The starting design is a 93-residue minibinder against small nuclear ribonucleoprotein E. It lays a short strand alongside a strand of the target, while its helices rest against a target helix and the neighboring loops.

Target sequence: MSGRVQKVMIPPINFIFKLLQQHTPVSIWLFEQTDIRLQGQIRGFDEFMNIVLDDAVQVDAKNNKRELGRILLKGDNITLIQAI

Starting binder: SPNIELDFAKYPGLKELLGNLVKVGKQGLSEDEIIEKAKEFVREQAKKGKKKEIKEALEYLKLLPEKQEDKDDPDVKFMRKLVDELLKEIDKQ

Computed backbone of the complex, before any changes:
Amino acid sequence: MSGRVQKVMIPPINFIFKLLQQHTPVSIWLFEQTDIRLQGQIRGFDEFMNIVLDDAVQVDAKNNKRELGRILLKGDNITLIQAI
Amino acid sequence: SPNIELDFAKYPGLKELLGNLVKVGKQGLSEDEIIEKAKEFVREQAKKGKKKEIKEALEYLKLLPEKQEDKDDPDVKFMRKLVDELLKEIDKQ
Repeated sequence: MSGRVQKVMIPPINFIFKLLQQHTPVSIWLFEQTDIRLQGQIRGFDEFMNIVLDDAVQVDAKNNKRELGRILLKGDNITLIQAI
Repeated sequence: SPNIELDFAKYPGLKELLGNLVKVGKQGLSEDEIIEKAKEFVREQAKKGKKKEIKEALEYLKLLPEKQEDKDDPDVKFMRKLVDELLKEIDKQ
């Protein structure tokens, strides 16, 4: 059973995770690198919006894919996070 | 169908606003204390001339809880309350 009584005191992090849903891959658009996008599952983020992306895949404009595994994305390089 | 997104380029205040909410949320504070700390951040951004940026980011954040399937979720309800309180605060600036 979830700890729903505790959620009144829980930080907004849980809302953002639920909004993006861990099992739904996201597409991440990068600052100054528009020829590729990164797709994967968000595992965590911090106050700088640095993001750990699991099962990450680099996708180019021709839909060629390169598997990257687990990566850390610096918040300064992220322009958009889209649930797909 | 509409997907949920966080667009930091279109909403330049959004990243710093969300980052502040993450920071404040980690401090083990009560619900009211989180709201008050977030209001302090909003007031400081207005003093820096960023009132319009923060208001637009807050208006965007207001839409996100409406996309959640479980509207009775306590996290969704708290976020809705928080954003509404912050919009009232920025309008005072």

The binder's Ile4, Leu6, Phe8 and Ala9 form backbone hydrogen bonds with the target strand running from Thr79 to Ala83. The binder's first helix reaches target Pro12, Ile13 and the region around Met49, and its third and fourth helices gather around target Phe15. All structures and outcomes here are computed rather than measured, with each change judged by how a structure prediction model rates the interface.

## Leu21Phe/Gln68Met

Binder Leu21 rests on target Pro12, and Gln68 lies against target Phe15 and Leu19. What does Leu21Phe/Gln68Met do?

It is predicted to improve binding, and both mutations carry forward. Phe21 stays on the proline, while Met68 touches target Phe15, Lys18, Leu19 and Gln22. A flexible, nonpolar methionine plausibly suits this greasy helix face better than an amide, though either mutation could be responsible.

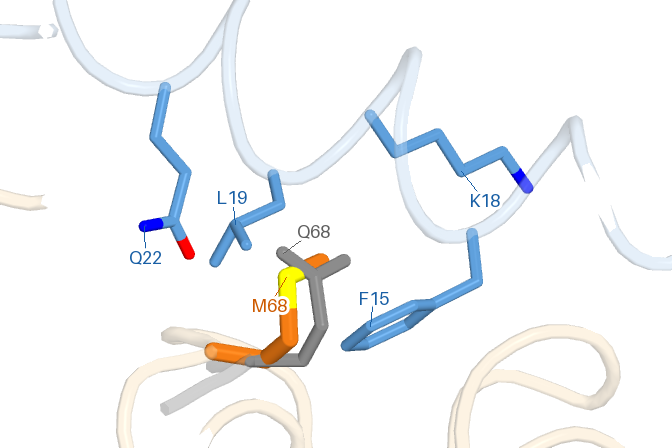
Gln68Met beside target Phe15, Lys18, Leu19 and Gln22, with the old side chain gray, the new one orange and target residues blue. Only one of the repeated predictions is pictured each time, with dashes for its possible hydrogen bonds; only those that persist from model to model count as bonds in the text.

## Gly25Ile/Met79Val

How does Gly25Ile/Met79Val fare, given that the glycine grazes target Pro11 and Pro12 and the methionine spans target Pro12 and Phe15?

By the score, it is far inferior to the best design so far. Ile25 meets target Pro12, but Val79 keeps only target Phe15. Valine may be too short to bridge the pair, or isoleucine may crowd the space left by glycine.

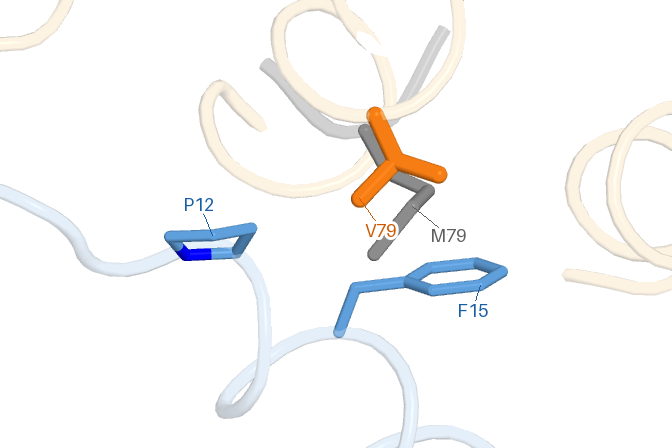
Met79Val with target Pro12 and Phe15.

## Glu69Thr/Asp73Gln

Binder Glu69 hydrogen-bonds through its backbone to target Gln22, and Asp73 forms a salt bridge with target Lys18. What happens when Glu69Thr/Asp73Gln makes both neutral?

The change is computed to be unfavorable. Each new residue only brushes the old partner. Losing the charge pair is a likely cost, since glutamine can hydrogen-bond but cannot balance a lysine's charge.

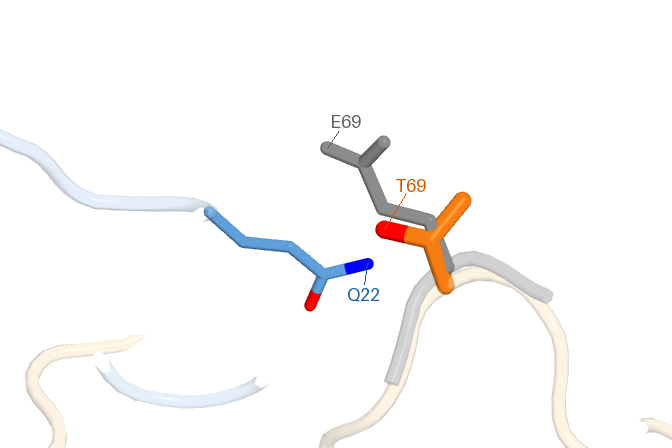
Glu69Thr next to target Gln22.

## Ile4Leu/Leu6Ile

Besides their backbone bonds, binder Ile4 touches target Leu19, and Leu6 touches target Leu20 and Ile81. Does the swap Ile4Leu/Leu6Ile matter?

Predicted binding is about the same, and the swap is not kept. Leu4 adds target His23, while Ile6 loses its side-chain packing. Both backbone bonds survive, which may explain the tolerance.

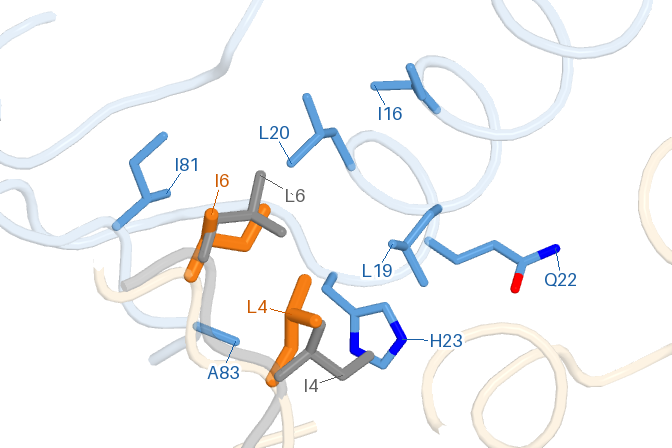
Ile4Leu/Leu6Ile among target Leu19, Leu20, His23, Ile81 and Ala83.

## Leu29Ile/Lys67Ile

Binder Leu29 just reaches target Met9, and the backbone of Lys67 bonds to target Gln22. What comes of Leu29Ile/Lys67Ile?

The pair is predicted to impair binding. Ile29 has no steady contact with the target, and Ile67 retains the backbone bond, so the contacts explain little. Perhaps isoleucine, which branches close to the backbone, sits less comfortably than lysine in the binder's third helix.

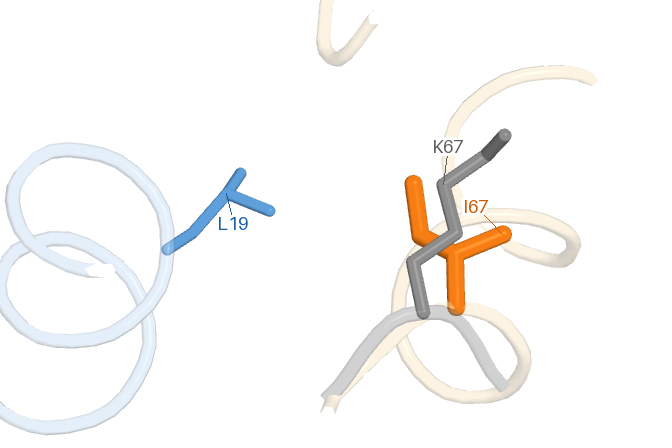
Lys67Ile shown with target Leu19.

## Gly28Glu/Glu69Lys

Binder Gly28 skims target Met9, while Glu69 has its backbone bond to target Gln22. How do the new charges of Gly28Glu/Glu69Lys play out?

The score hardly moves, and neither mutation is adopted. Glu28 remains at the fringe, and Lys69 preserves the bond. A contact made through the backbone can plausibly tolerate a reversal of side-chain charge.

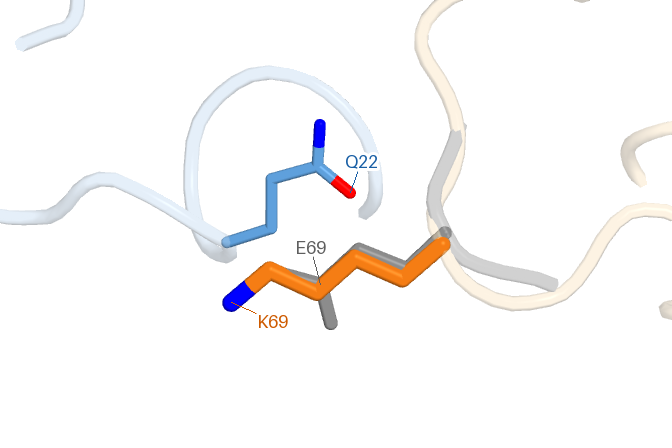
Glu69Lys next to target Gln22.

## Lys15Gly/Leu18Ala

In the binder's first helix, Lys15 lies on target Met49 and bonds to the backbone of target Gly75, while Leu18 touches target Ile13, Ile16 and Met49. What if Lys15Gly/Leu18Ala trims both?

This is computed to be strongly unfavorable, and the binder can no longer be placed reliably on the target. The likely cause is lost hydrophobic packing, possibly compounded by glycine loosening the helix.

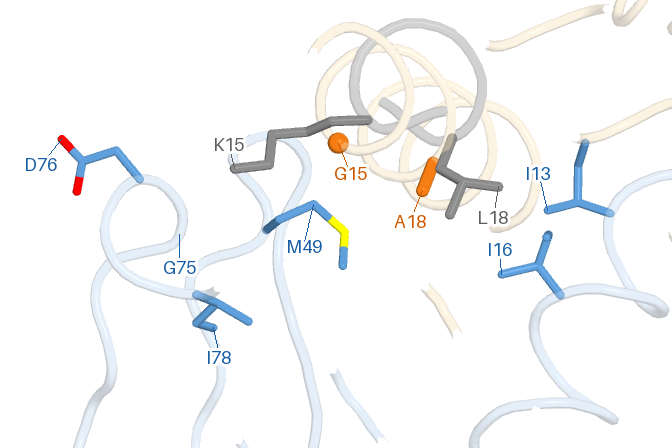
Lys15Gly/Leu18Ala with target Ile13, Ile16, Met49 and Gly75.

## Phe8Asp/Lys67Leu

Binder Phe8 nestles against target Ile78, Thr79 and Ile81 and shares a backbone bond with that threonine. Binder Lys67 bonds to target Gln22. Where does Phe8Asp/Lys67Leu land?

It is inferior by the score. Leu67 keeps its backbone bond, but Asp8 gives up the ring's contacts and sits near target Asp76, while binder Ile4 and Glu5 lose contacts along the target strand. Lost packing and repulsion between like charges probably both contribute.

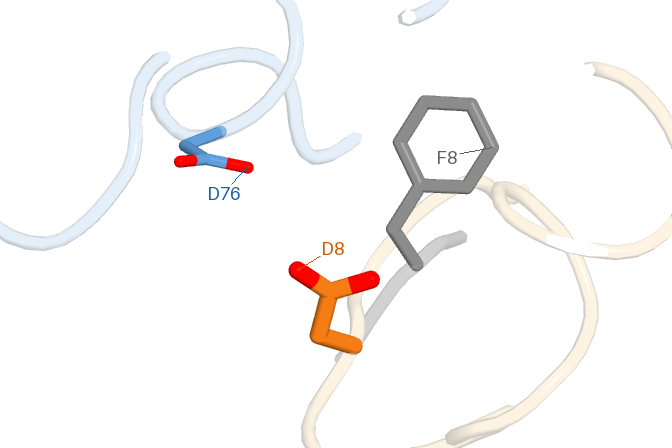
Phe8Asp near target Asp76, with the old binder laid onto the new pose.

## Phe8Glu/Val22Ser

Phe8Glu/Val22Ser replaces the same ring on the target strand, along with a valine touching target Ile13, Asp46 and Glu47. How does the interface respond?

Binding is predicted to be severely impaired, and no trustworthy arrangement of the complex emerges. Making two nonpolar contact residues polar at once presumably removes much of the benefit of burying these surfaces.

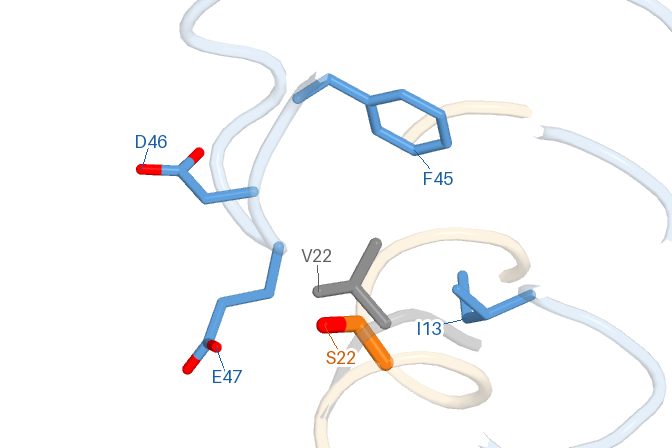
Val22Ser with target Ile13, Phe45, Asp46 and Glu47.

## Asp75Val/Val76Ile

Binder Asp75 touches target Asn14 and Phe15 and forms a salt bridge with target Lys18, while Val76 leans on the same phenylalanine. What is the effect of Asp75Val/Val76Ile?

The computed effect is unfavorable. Val75 contacts target Pro11, Asn14 and Phe15, but the salt bridge is gone, and Ile76 leaves the ring and only grazes the lysine. The extra nonpolar surface apparently cannot make up for those losses.

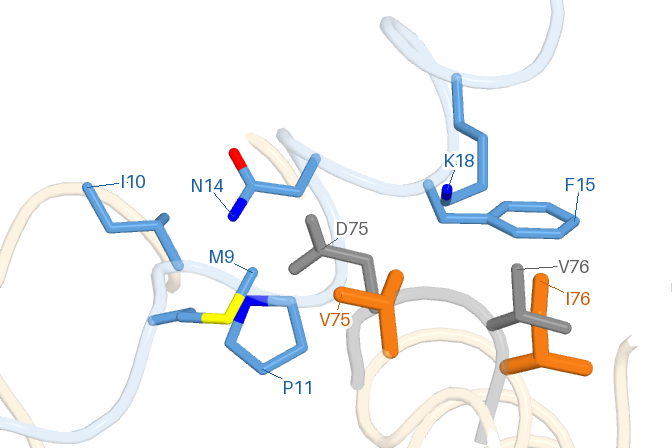
Asp75Val/Val76Ile beside target Pro11, Asn14, Phe15 and Lys18.

## Asp7Ile/Ala9Thr

Binder Asp7 sits against target Leu80, and Ala9 lightly touches target Thr79. What do the branched side chains of Asp7Ile/Ala9Thr bring?

They give a design that is inferior by the score. Ile7 stays on target Leu80 and Thr9 settles against target Thr79, while binder Glu5 loses its contact with that leucine. These small shifts offer no clear explanation.

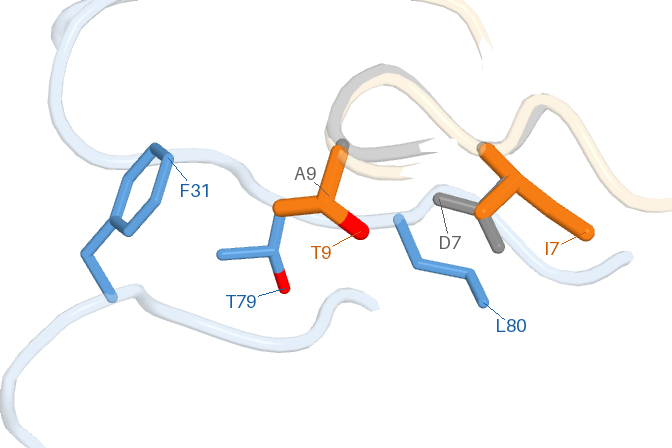
Asp7Ile/Ala9Thr with target Phe31, Thr79 and Leu80.

## Leu18Tyr/Val22Phe

Binder Leu18 and Val22 together cover target Ile13, Ile16, Asp46, Glu47 and Met49. How does this patch take the rings of Leu18Tyr/Val22Phe?

They are predicted to impair binding. Phe22 keeps valine's partners. Tyr18 gains contacts, including a hydrogen bond to the backbone of target Asp46, but leaves target Ile16, and binder Lys15 comes off target Met49. The added bulk may disturb the helix's fit even as it touches more of the target.

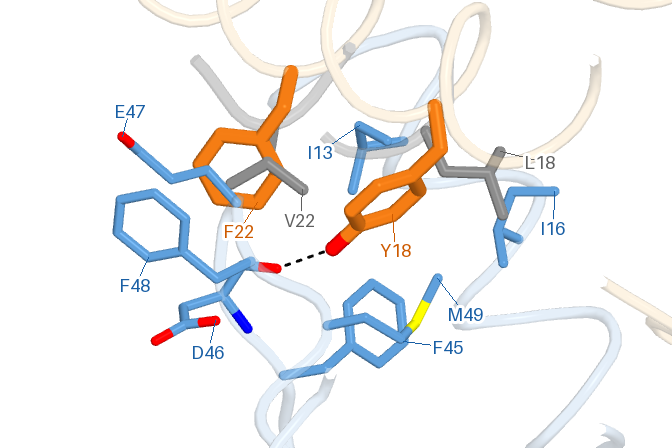
Leu18Tyr/Val22Phe against target Ile13, Ile16 and Phe45 through Met49.

## Glu5Val/Ala9Lys

Binder Glu5 lies on target Leu80 and Gln82, hydrogen-bonding to the latter, and Ala9 has only its light touch on target Thr79. What does Glu5Val/Ala9Lys change?

The pair is computed to be favorable and becomes part of the best design so far. Val5 contacts target Leu19, His23 and Ala83 and makes a backbone bond with target Ile81. Lys9 rests on target Thr79 and pairs with its backbone, while binder Asn3 takes over Ile4's bond to target Ala83. Valine's preference for strands may encourage this rearranged pairing, although neither mutation is tested alone.

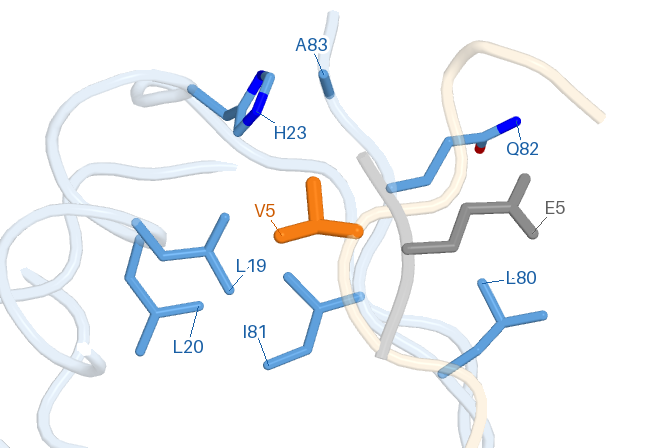
Glu5Val among target Leu19, His23 and Leu80 through Ala83.

## Phe8Leu/Met68Glu

Binder Phe8 now touches target Met49, Ile78 and Thr79, and Met68 covers target Phe15, Lys18, Leu19 and Gln22. How does Phe8Leu/Met68Glu compare?

By the score it is greatly inferior. Leu8 retains only its backbone bond to target Thr79, Glu68 has no lasting contact, and binder Val5 slips off target Leu19 and His23. A carboxylate is probably costly to bury where methionine sat, and the missing ring may add to the penalty.

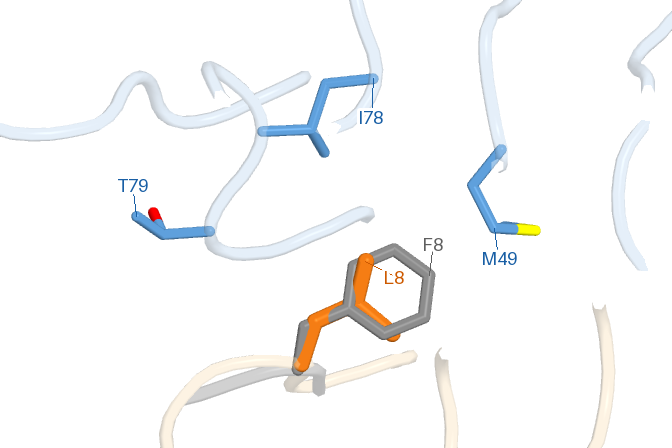
Phe8Leu with target Met49, Ile78 and Thr79.

## Leu18Val/Gly19Arg

What follows from Leu18Val/Gly19Arg, where the leucine rests on target Ile16 and Met49 and the glycine scarcely reaches target Glu47?

Predicted binding is impaired. Val18 keeps both partners, and Arg19 stretches along target Glu47, Phe48 and Met49, bonding to the phenylalanine's backbone and forming a salt bridge with target Asp76. Binder Lys15, however, loses its packing against target Met49 and Gly75. The shorter valine, less at home in a helix, may cost more than arginine supplies.

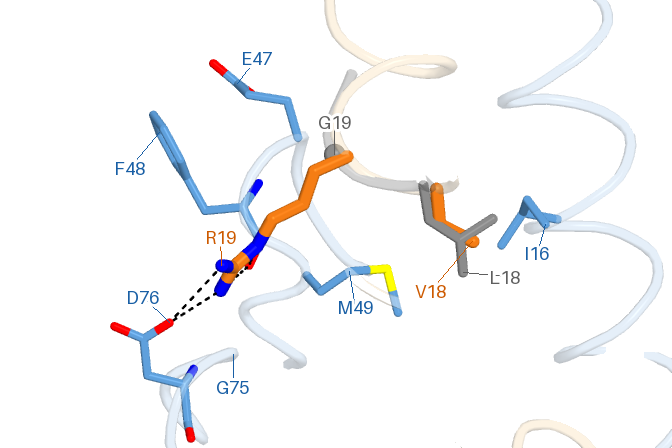
Leu18Val/Gly19Arg with target Ile16, Glu47, Phe48, Met49 and Asp76.

## Lys15Asn/Gly19Arg

Lys15Asn/Gly19Arg introduces the same arginine beside target Glu47 and replaces the lysine that touches target Met49 and Gly75. How does this combination do?

It is computed to be roughly neutral and is not carried forward. Arg19 makes the same contacts as before, while Asn15 only brushes target Gly75. The arginine may offset the lost lysine contacts, and the comparison hints that Leu18Val was the liability in the previous design.

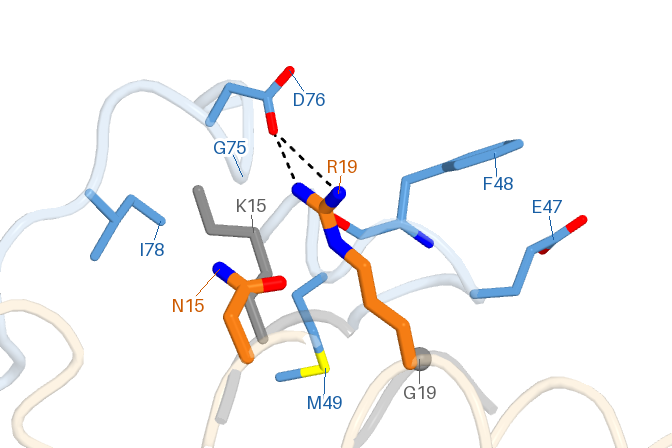
Lys15Asn/Gly19Arg with target Glu47, Phe48, Met49, Gly75 and Asp76.

## Phe8Leu/Ile34Val

With binder Phe8 against target Met49, Ile78 and Thr79, and Ile34 on target Pro12, what does Phe8Leu/Ile34Val do?

It is predicted to impair binding. Val34 still touches the proline, but Leu8 again keeps only its backbone bond, and binder Lys15 lets go of target Gly75. Leucine seems unable to fill the ring's place. The setback is smaller than with Phe8Leu/Met68Glu, suggesting that Glu68 carried a cost of its own.

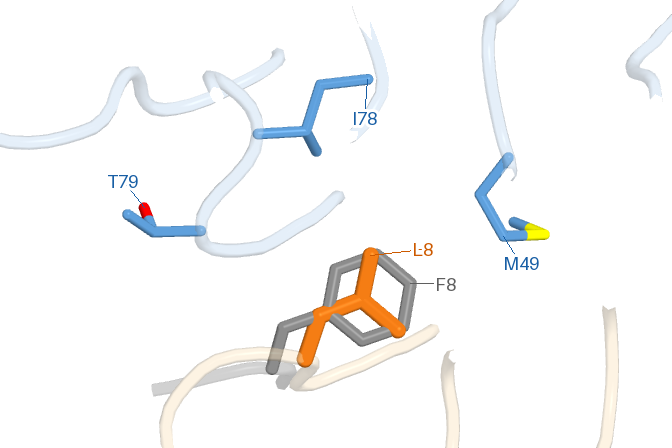
Phe8Leu beside target Met49, Ile78 and Thr79.

## What the target wants

The best design overall carries Glu5Val/Ala9Lys/Leu21Phe/Gln68Met. It is far superior to the starting design by the score, and its interface is predicted with confidence.

Final binder: SPNIVLDFKKYPGLKELLGNFVKVGKQGLSEDEIIEKAKEFVREQAKKGKKKEIKEALEYLKLLPEKMEDKDDPDVKFMRKLVDELLKEIDKQ

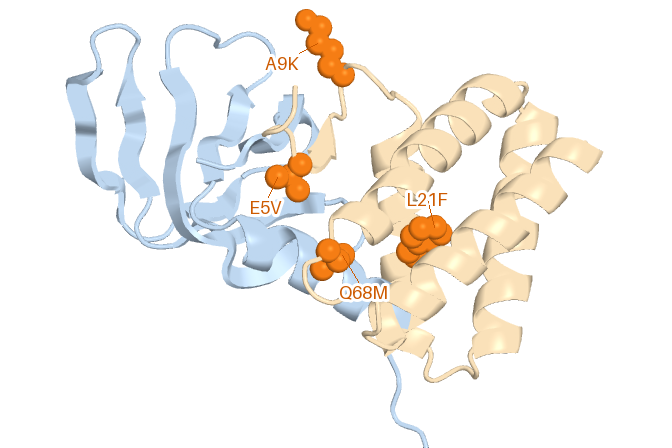
The final complex, with the target pale blue, the binder pale orange and side chains that differ from the start as orange spheres.

The predictions favor a binder strand that pairs with the target's backbone from Thr79 to Ala83, with valine at binder position 5, lysine at 9 and phenylalanine at 8. Every design that replaces this ring with an acid or leucine fares worse, though always alongside a second mutation.

In the binder's first helix, they favor aliphatic side chains of moderate size, with Leu18 on target Ile16 and Met49 and Val22 on target Ile13. A long basic residue such as binder Lys15 reaches toward target Gly75, and binder Phe21 rests on target Pro12. Around target Phe15, the preferred arrangement is nonpolar cover from binder Met68, Val76 and Met79, bordered by binder Asp73 and Asp75 pairing with target Lys18.

The predictions argue against putting charges in the hydrophobic positions, neutralizing those aspartates, or making binder positions 18 and 22 smaller or aromatic. Extra contacts appear to be worth little when they come at the expense of this packing or these salt bridges.